Shaping a minibinder for an HxlR family regulator

The surface this binder covers on its target, an HxlR family transcriptional regulator from Bacteroidota, spans two helices, neighbouring strands and a loop with a pair of prolines. It mixes arginines and lysines with aromatic and other nonpolar side chains.

Target: MRKLQSNPFNCSVVKAINYIGGKWKPIILISLYRRENVRFGRFTVLIPDISRKILTQQLKELEDDGLIIRQEYKEKPPRVEYRLSDFGKTLIPVLKALHDWGGQIENSEINKTWN

Starting binder, 91 residues: SLLRRLILLILKYQEGYSDEELEDIANSPEKMERGMDYLDEKYEPKMIDHGVDIDDEDEAEKIADFIEKKGKENGNKPLKDFDKLVKEFVQ

Structure prediction before any mutation:
Amino acid sequence: MRKLQSNPFNCSVVKAINYIGGKWKPIILISLYRRENVRFGRFTVLIPDISRKILTQQLKELEDDGLIIRQEYKEKPPRVEYRLSDFGKTLIPVLKALHDWGGQIENSEINKTWN
Amino acid sequence: SLLRRLILLILKYQEGYSDEELEDIANSPEKMERGMDYLDEKYEPKMIDHGVDIDDEDEAEKIADFIEKKGKENGNKPLKDFDKLVKEFVQ
């Protein structure tokens, strides 16, 4: 079981962070928003710093939390794609707000376009 | 490439693919990409858990040889427990 942040105030922000917090989950979710259906190998191109082990773990957690759907097609070898669930899509306005706030931080390399 | 061989050996000895199916995959870049995705998602995490780095060409060749050896010793039938197989490899 993954380590969750304690929630001493019963705070909804802490609940949200337990779902989407960390280095990788926001960028995985944004990648799925931009590209709709993504194979495992495509994530390693889109997010070159993530290891395959960590990617597997992150995708499993997102699936278990109901934020993404893993679709397996019965071919040989199987074709497996990931997409946002309907619940996962409700996070997109939240991620946009984080993007807009982050764009206020002074940094020469931040991509300031949402789309 | 060495990952190509490892993919085909895993499909043969872990997933039980026939030689005809393996030949078909080997001759299709698209099917080989699906095989790579399958290796990356299902099998590589277990190898990493035991300290096997398949991005290292020597390591990838050694575990491929080990899988082939164990598969042949098992009468070319699928090997059942990949986690156990990797543990045996590193011991």
């Amino acid at each position: 079981m993954r380590k969750l942040q304690s929630n001493p105030f019963n705070c909804s922000v802490v609940k949200a962070i337990n779902y989407i917090g960390g280095k990788w989950k926001p960028i995985i979710l944004i990648s799925l928003y931009r590209r709709e259906n993504v194979r495992f190998g495509r994530f390693t191109v889109l997010i070159p710093d993530i290891s395959r082990k960590i990617l597997t773990q992150q995708l499993k957690e997102l699936e278990d939390d109901g934020l993404i759907i893993r679709q397996e097609y019965k071919e040989k070898p199987p074709r497996v794609e990931y997409r946002l669930s309907d619940f996962g899509k409700t996070l997109i306005p939240v991620l946009k707000a984080l993007h807009d706030w982050g764009g206020q931080i002074e940094n020469s390399e931040i991509n300031k376009t949402w789309n | 490439s060495l990952l190509r061989r490892l993919i085909l050996l895993i499909l043969k000895y872990q997933e039980g693919y026939s030689d005809e199916e393996l030949e078909d995959i080997a001759n299709s870049p698209e099917k080989m990409e699906r095989g790579m995705d399958y290796l990356d998602e299902k099998y590589e995490p277990k190898m990493i858990d035991h300290g096997v780095d398949i991005d290292d060409e020597d390591e990838a060749e050694k575990i491929a040889d080990f899988i082939e050896k164990k598969g042949k010793e098992n009468g070319n039938k699928p090997l059942k427990d990949f986690d156990k197989l990797v543990k045996e490899f590193v011991q």

Every structure and outcome here is a computed prediction, not a laboratory measurement. Each step edits the baseline, the best design so far, and is compared with it.

Step 1: What does Ile48Asp do in the binder's third helix?

Result: It is expected to help, and becomes the baseline. Ile48 packs against the target's Lys53, whereas Asp48 finds no steady partner and binder Pro45 takes up that packing. An acid near a lysine may be favorable, but the contacts leave the gain unexplained.

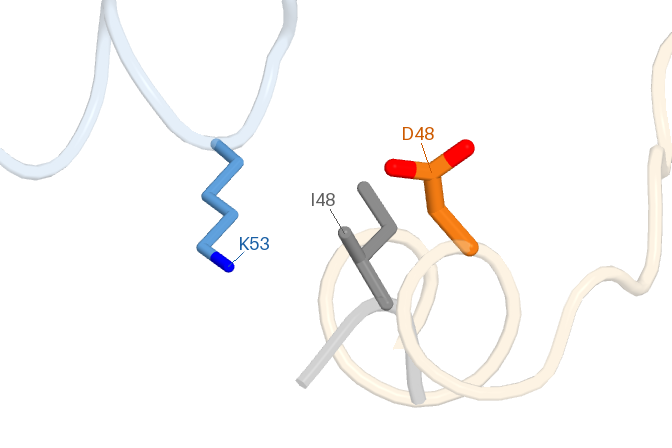
Ile48Asp beside target Lys53, with the old side chain gray, the new one orange and target residues blue. Here and below, any dashes link polar atoms that lie close in one sampled model; a bond that most other predictions lack is treated as absent in the text.

Step 2: How does Lys31Phe + Asp40Glu fare?

Result: The pair is expected to hurt badly. Position 31 still touches target Pro77, and Glu40 keeps the aspartate's packing on target Phe40 and salt bridge to Arg52. Binder Glu44 and Pro45 lose some packing, but neither edit is clearly to blame.

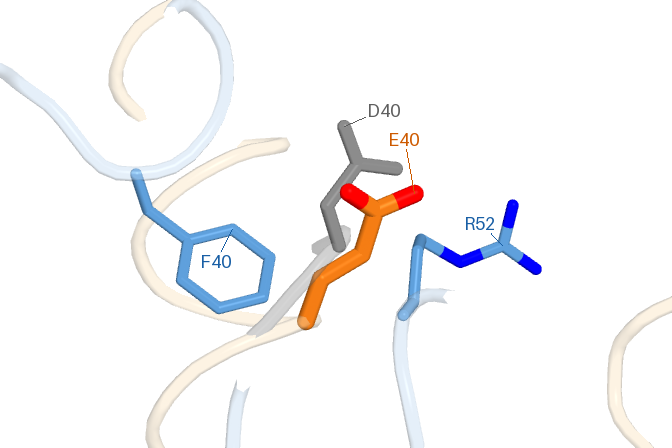
Asp40Glu with target Phe40 and Arg52.

Step 3: What about Asp40Phe?

Result: This edit is expected to help, and is carried forward. The binder gives up salt bridges from position 40 to target Arg52 and from Asp49 to Lys53. Its new ring lies against the target's own Phe40 and Arg52, and aromatic packing plausibly outweighs the lost charge pairs.

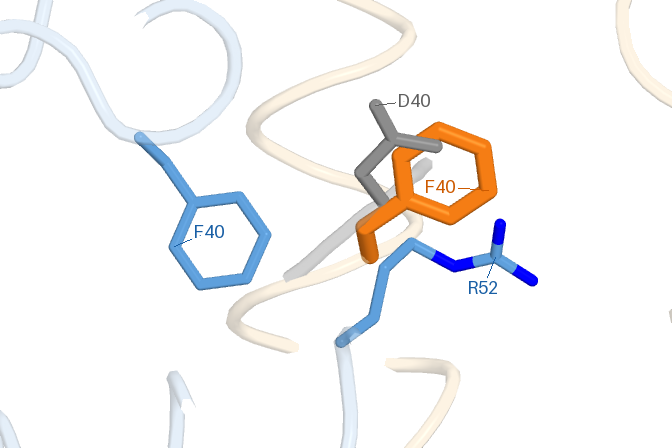
Asp40Phe with target Phe40 and Arg52.

Step 4: What comes of Glu15Met + Arg34Thr?

Result: Together they are expected to help, and both join the baseline. In the first helix, Met15 reaches target Pro78, where the glutamate had no steady contact. Thr34 drops the arginine's salt bridge to Glu75 and hydrogen bond to the Pro77 backbone, yet still packs on Pro77 and Arg79. Binder Leu11 and Ile25 gain contacts with this loop, and Tyr38 hydrogen-bonds to target Glu72. A snugger nonpolar fit may be the reason, though the credit cannot be divided.

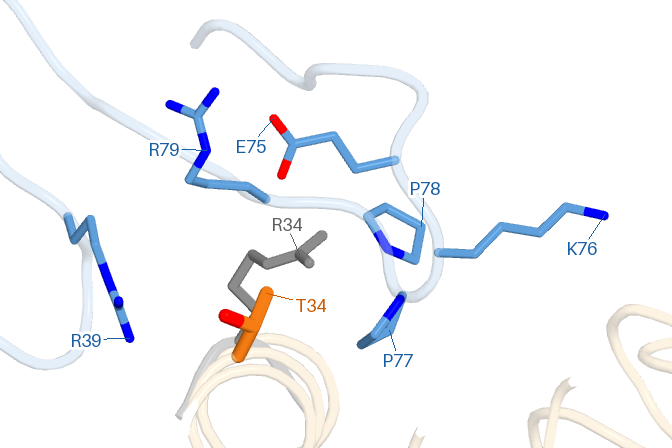
Arg34Thr with target Glu75, Pro77, Pro78 and Arg79.

Step 5: What happens with Glu41Gly?

Result: It is expected to hurt severely. From the third helix, Glu41 packs against target Phe40, Val80 and Tyr82, forms a salt bridge with Arg70 and hydrogen-bonds to Tyr82. Glycine has no side chain for these jobs, and may also loosen the helix.

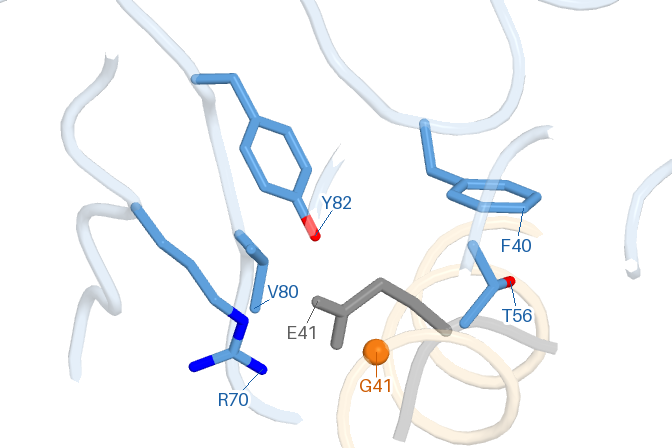
Glu41Gly with target Phe40, Arg70, Val80 and Tyr82.

Step 6: Does Glu33Tyr matter?

Result: It is expected to make little difference, so the baseline stands. Glu33 has no steady contact in the baseline, while tyrosine rests on target Arg39. Binder Glu44 and Asp48 lose their current salt bridges to Lys53, perhaps cancelling any gain.

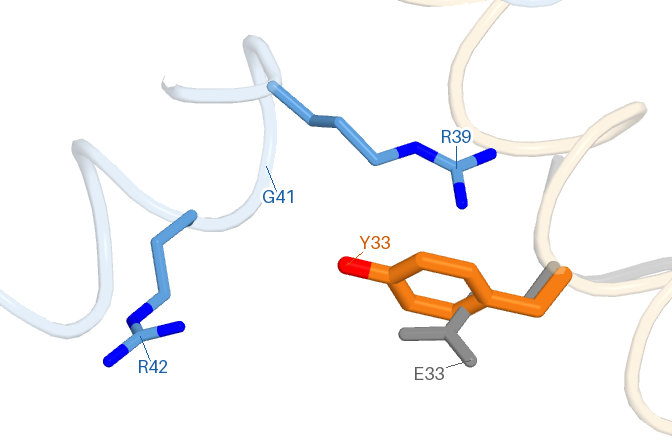
Glu33Tyr near target Arg39, Gly41 and Arg42.

Step 7: And Glu41Asp + Asp55Asn?

Result: This combination is expected to hurt. Asp41 keeps the bonds to target Arg70 and Tyr82 but no longer packs on the tyrosine. Neutral Asn55, in a binder loop, forfeits a salt bridge to Arg52. Either the shorter reach or the missing charge could be responsible.

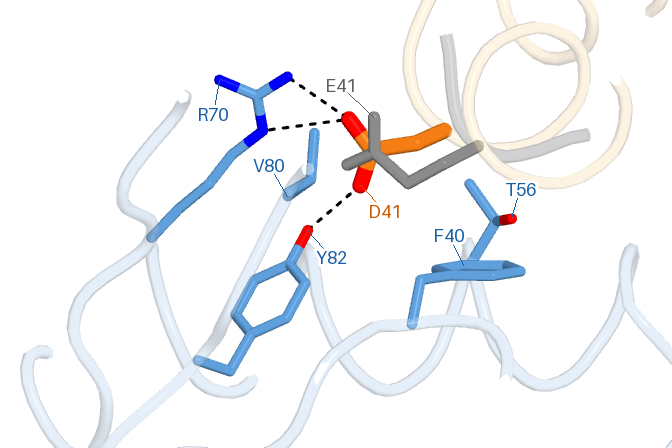
Glu41Asp with target Phe40, Arg70, Val80 and Tyr82.

Step 8: Where does Glu41Trp lead?

Result: Tryptophan is expected to hurt. It packs against target Phe40, Arg70 and Val80 and still hydrogen-bonds to Tyr82, but cannot form the salt bridge. Binder Tyr38 also loses hold of Glu72. Bulk seems a poor substitute for charge here.

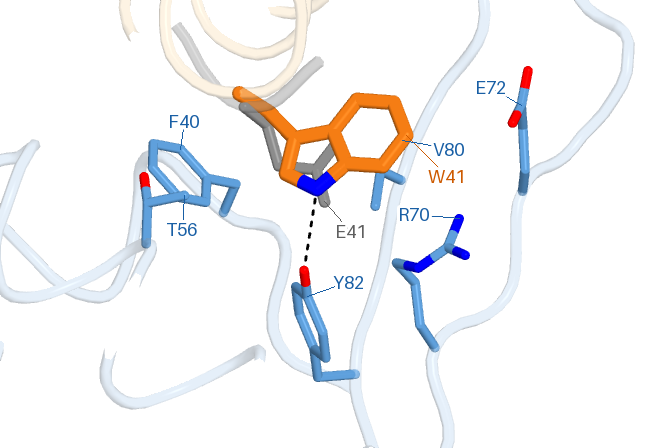
Glu41Trp with target Phe40, Arg70, Glu72, Val80 and Tyr82.

Step 9: What is the effect of Ile25Phe + Glu41Asp?

Result: The two are expected to hurt a great deal. In the second helix, Ile25 touches target Lys76 and Pro77; phenylalanine keeps only Pro77, and binder Leu11, Tyr17 and Glu21 lose packing on that loop. Asp41 retains its polar bonds but stops packing on target Phe40 and Tyr82. Both sites may contribute.

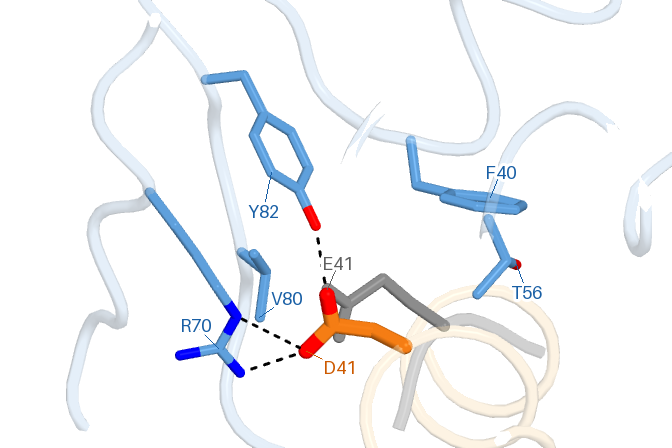
Glu41Asp with target Phe40, Arg70, Val80 and Tyr82.

Step 10: How does the binder take Phe40Tyr + Glu44Phe?

Result: These edits are expected to hurt sharply. Tyr40 preserves the packing on target Phe40 and Arg52, and its backbone hydrogen-bonds to Thr56. Phe44 trades salt bridges with Arg52 and Lys53 for no steady contact. That loss is the likelier cause, though it is not tested alone.

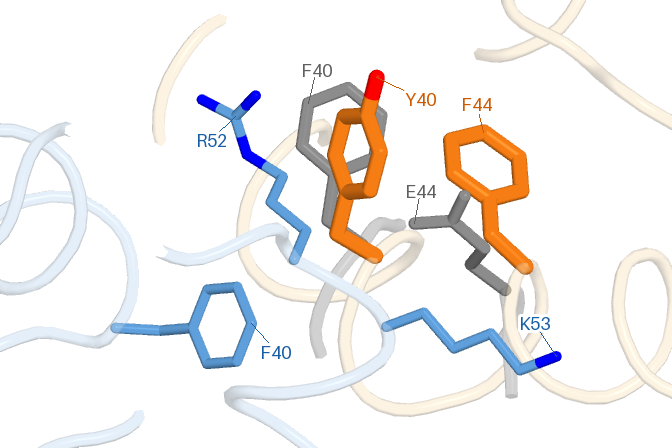
Phe40Tyr + Glu44Phe with target Phe40, Arg52 and Lys53.

Step 11: What does Glu41Arg bring?

Result: It is expected to hurt heavily. A positive charge now sits beside target Arg70, so attraction presumably turns to repulsion. The hydrogen bond to Tyr82 disappears, and binder Tyr38 lets go of Glu72 and Val80.

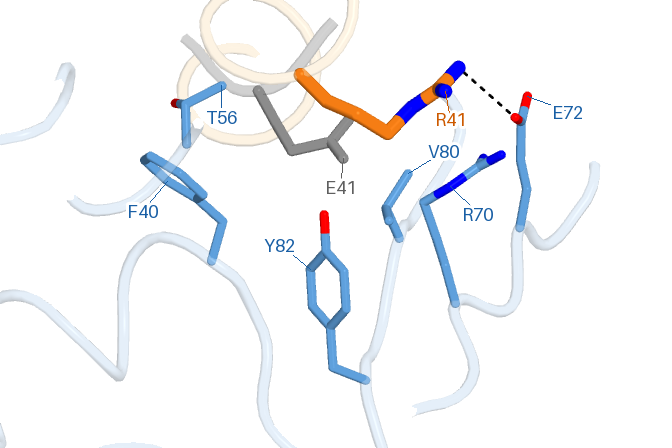
Glu41Arg with target Arg70, Glu72, Val80 and Tyr82.

Step 12: What follows from Ile25Ser + Pro45His?

Result: The pairing is expected to hurt. Small, polar Ser25 only grazes target Lys76 and Pro77, while His45 rests on Thr56 as the proline does. Lost loop packing is a reasonable explanation, but salt bridges to Lys53 also vanish and histidine could play a part.

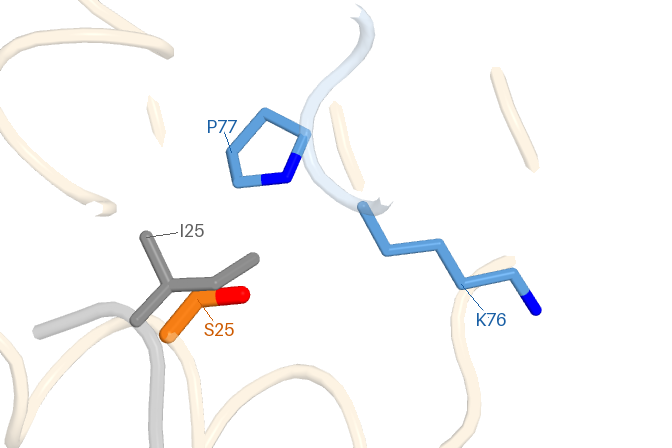
Ile25Ser with target Lys76 and Pro77.

Step 13: How about Glu41Tyr?

Result: Tyrosine is expected to hurt. It packs on target Phe40, Arg70 and Val80 and hydrogen-bonds to Arg70. That neutral bond apparently cannot replace the glutamate's salt bridge and its link to Tyr82.

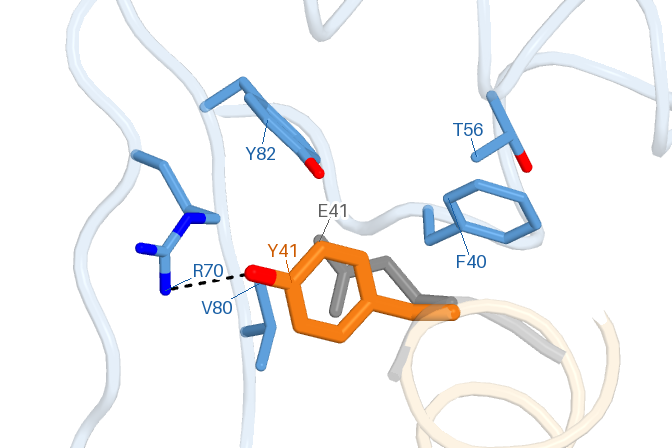
Glu41Tyr with target Phe40, Arg70, Val80 and Tyr82.

Step 14: What do Glu21Trp + Asp37Tyr change?

Result: Jointly they are expected to hurt. Trp21 still lies against target Lys76, without the salt bridge. Tyr37 leaves the aspartate's hydrogen bond to the Gly41 backbone and reaches target Phe40, Arg70, Val80 and Tyr82, the site binder Glu41 uses. Met15, Thr34 and Tyr38 in the binder shed packing, so the new contacts may disturb the wider fit.

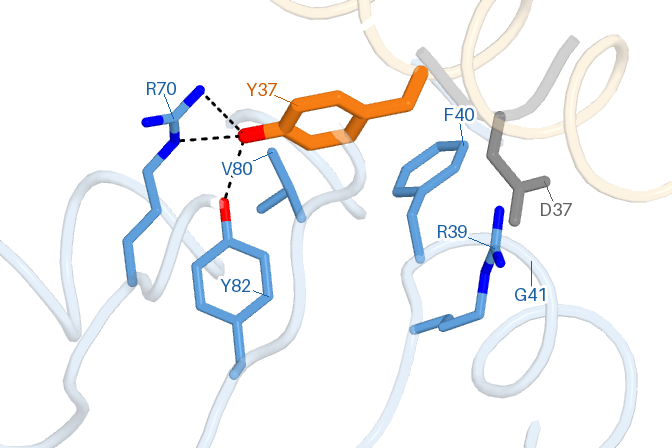
Asp37Tyr with target Phe40, Gly41, Arg70, Val80 and Tyr82.

Step 15: Does Met32Leu + Met47Phe shift anything?

Result: The pair is expected to be about neutral, and is not kept. Neither third-helix position holds a steady target contact, before or after. Salt bridges to target Lys53 drop away at little apparent cost, suggesting they are secondary.

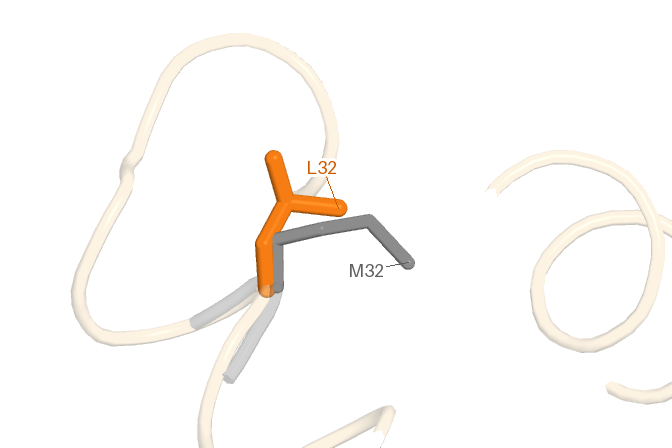
Met32Leu, with no target residue close enough to be drawn.

Step 16: What happens with Glu33Tyr + Glu41Tyr?

Result: Combined, they are expected to hurt. Tyr33 again touches target Arg39, and Tyr41 again replaces the Arg70 salt bridge with a hydrogen bond. Steps 6 and 13, which test each alone, point to position 41 as the cause.

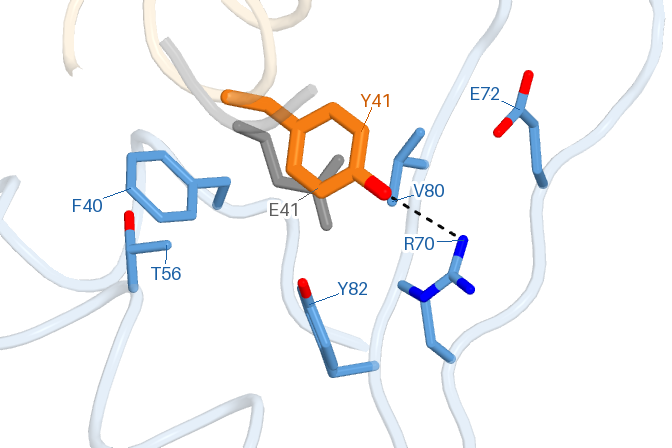
Glu41Tyr with target Phe40, Arg70, Val80 and Tyr82.

Step 17: What does Phe40Asp do?

Result: Restoring the original residue is expected to hurt. Aspartate still touches target Phe40 and regains the Arg52 salt bridge, but binder Tyr38 loses Glu72 and Glu41 loses Val80. As in step 3, the ring seems worth more than the charge.

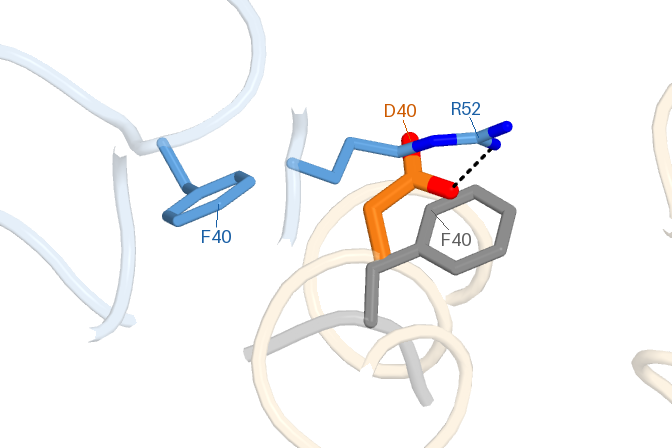
Phe40Asp with target Phe40 and Arg52.

Step 18: What is the verdict on Ile25Trp?

Result: It is expected to hurt greatly. Tryptophan keeps target Pro77 but loses Lys76, and binder Leu11 comes off Pro77. Phenylalanine shows the same pattern in step 9, suggesting that large rings fit poorly against this loop.

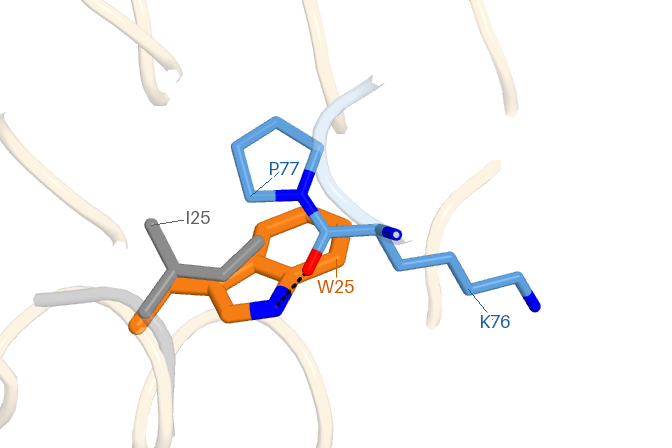
Ile25Trp with target Lys76 and Pro77.

The best design overall is the baseline from step 4, carrying Glu15Met + Arg34Thr + Asp40Phe + Ile48Asp. It is predicted to be far better than the start, with a confidently modelled interface in which Asp48 does form a salt bridge with target Lys53.

Final binder: SLLRRLILLILKYQMGYSDEELEDIANSPEKMETGMDYLFEKYEPKMDDHGVDIDDEDEAEKIADFIEKKGKENGNKPLKDFDKLVKEFVQ

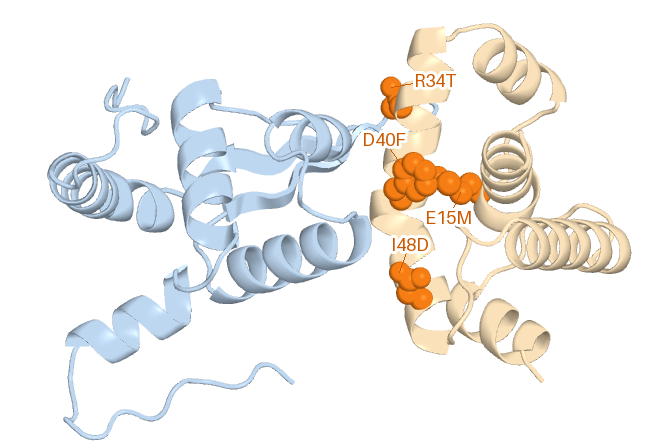
The final complex, with the target pale blue, the binder pale orange and side chains that differ from the start as orange spheres.

What does this target want? The predictions favor glutamate at binder position 41, whose charge and reach suit target Arg70 and Tyr82. Glycine, arginine and the aromatics tried all do worse, as do both designs with aspartate. At binder position 40 they favor phenylalanine over aspartate, laid against target Phe40 and Arg52.

Around the target's Lys76, Pro77 and Pro78, the favored design uses moderately sized side chains: Leu11, Met15, Ile25 and Thr34, flanked by Tyr17 and Tyr38. It also keeps acids at 21, 44, 48 and 55 facing target Lys76, Arg52 and Lys53, and Asp37 at the Gly41 backbone, though most of that support comes from paired edits. The predictions argue against a large ring at 25, a positive charge at 41, and giving up well-placed acids merely to add bulk.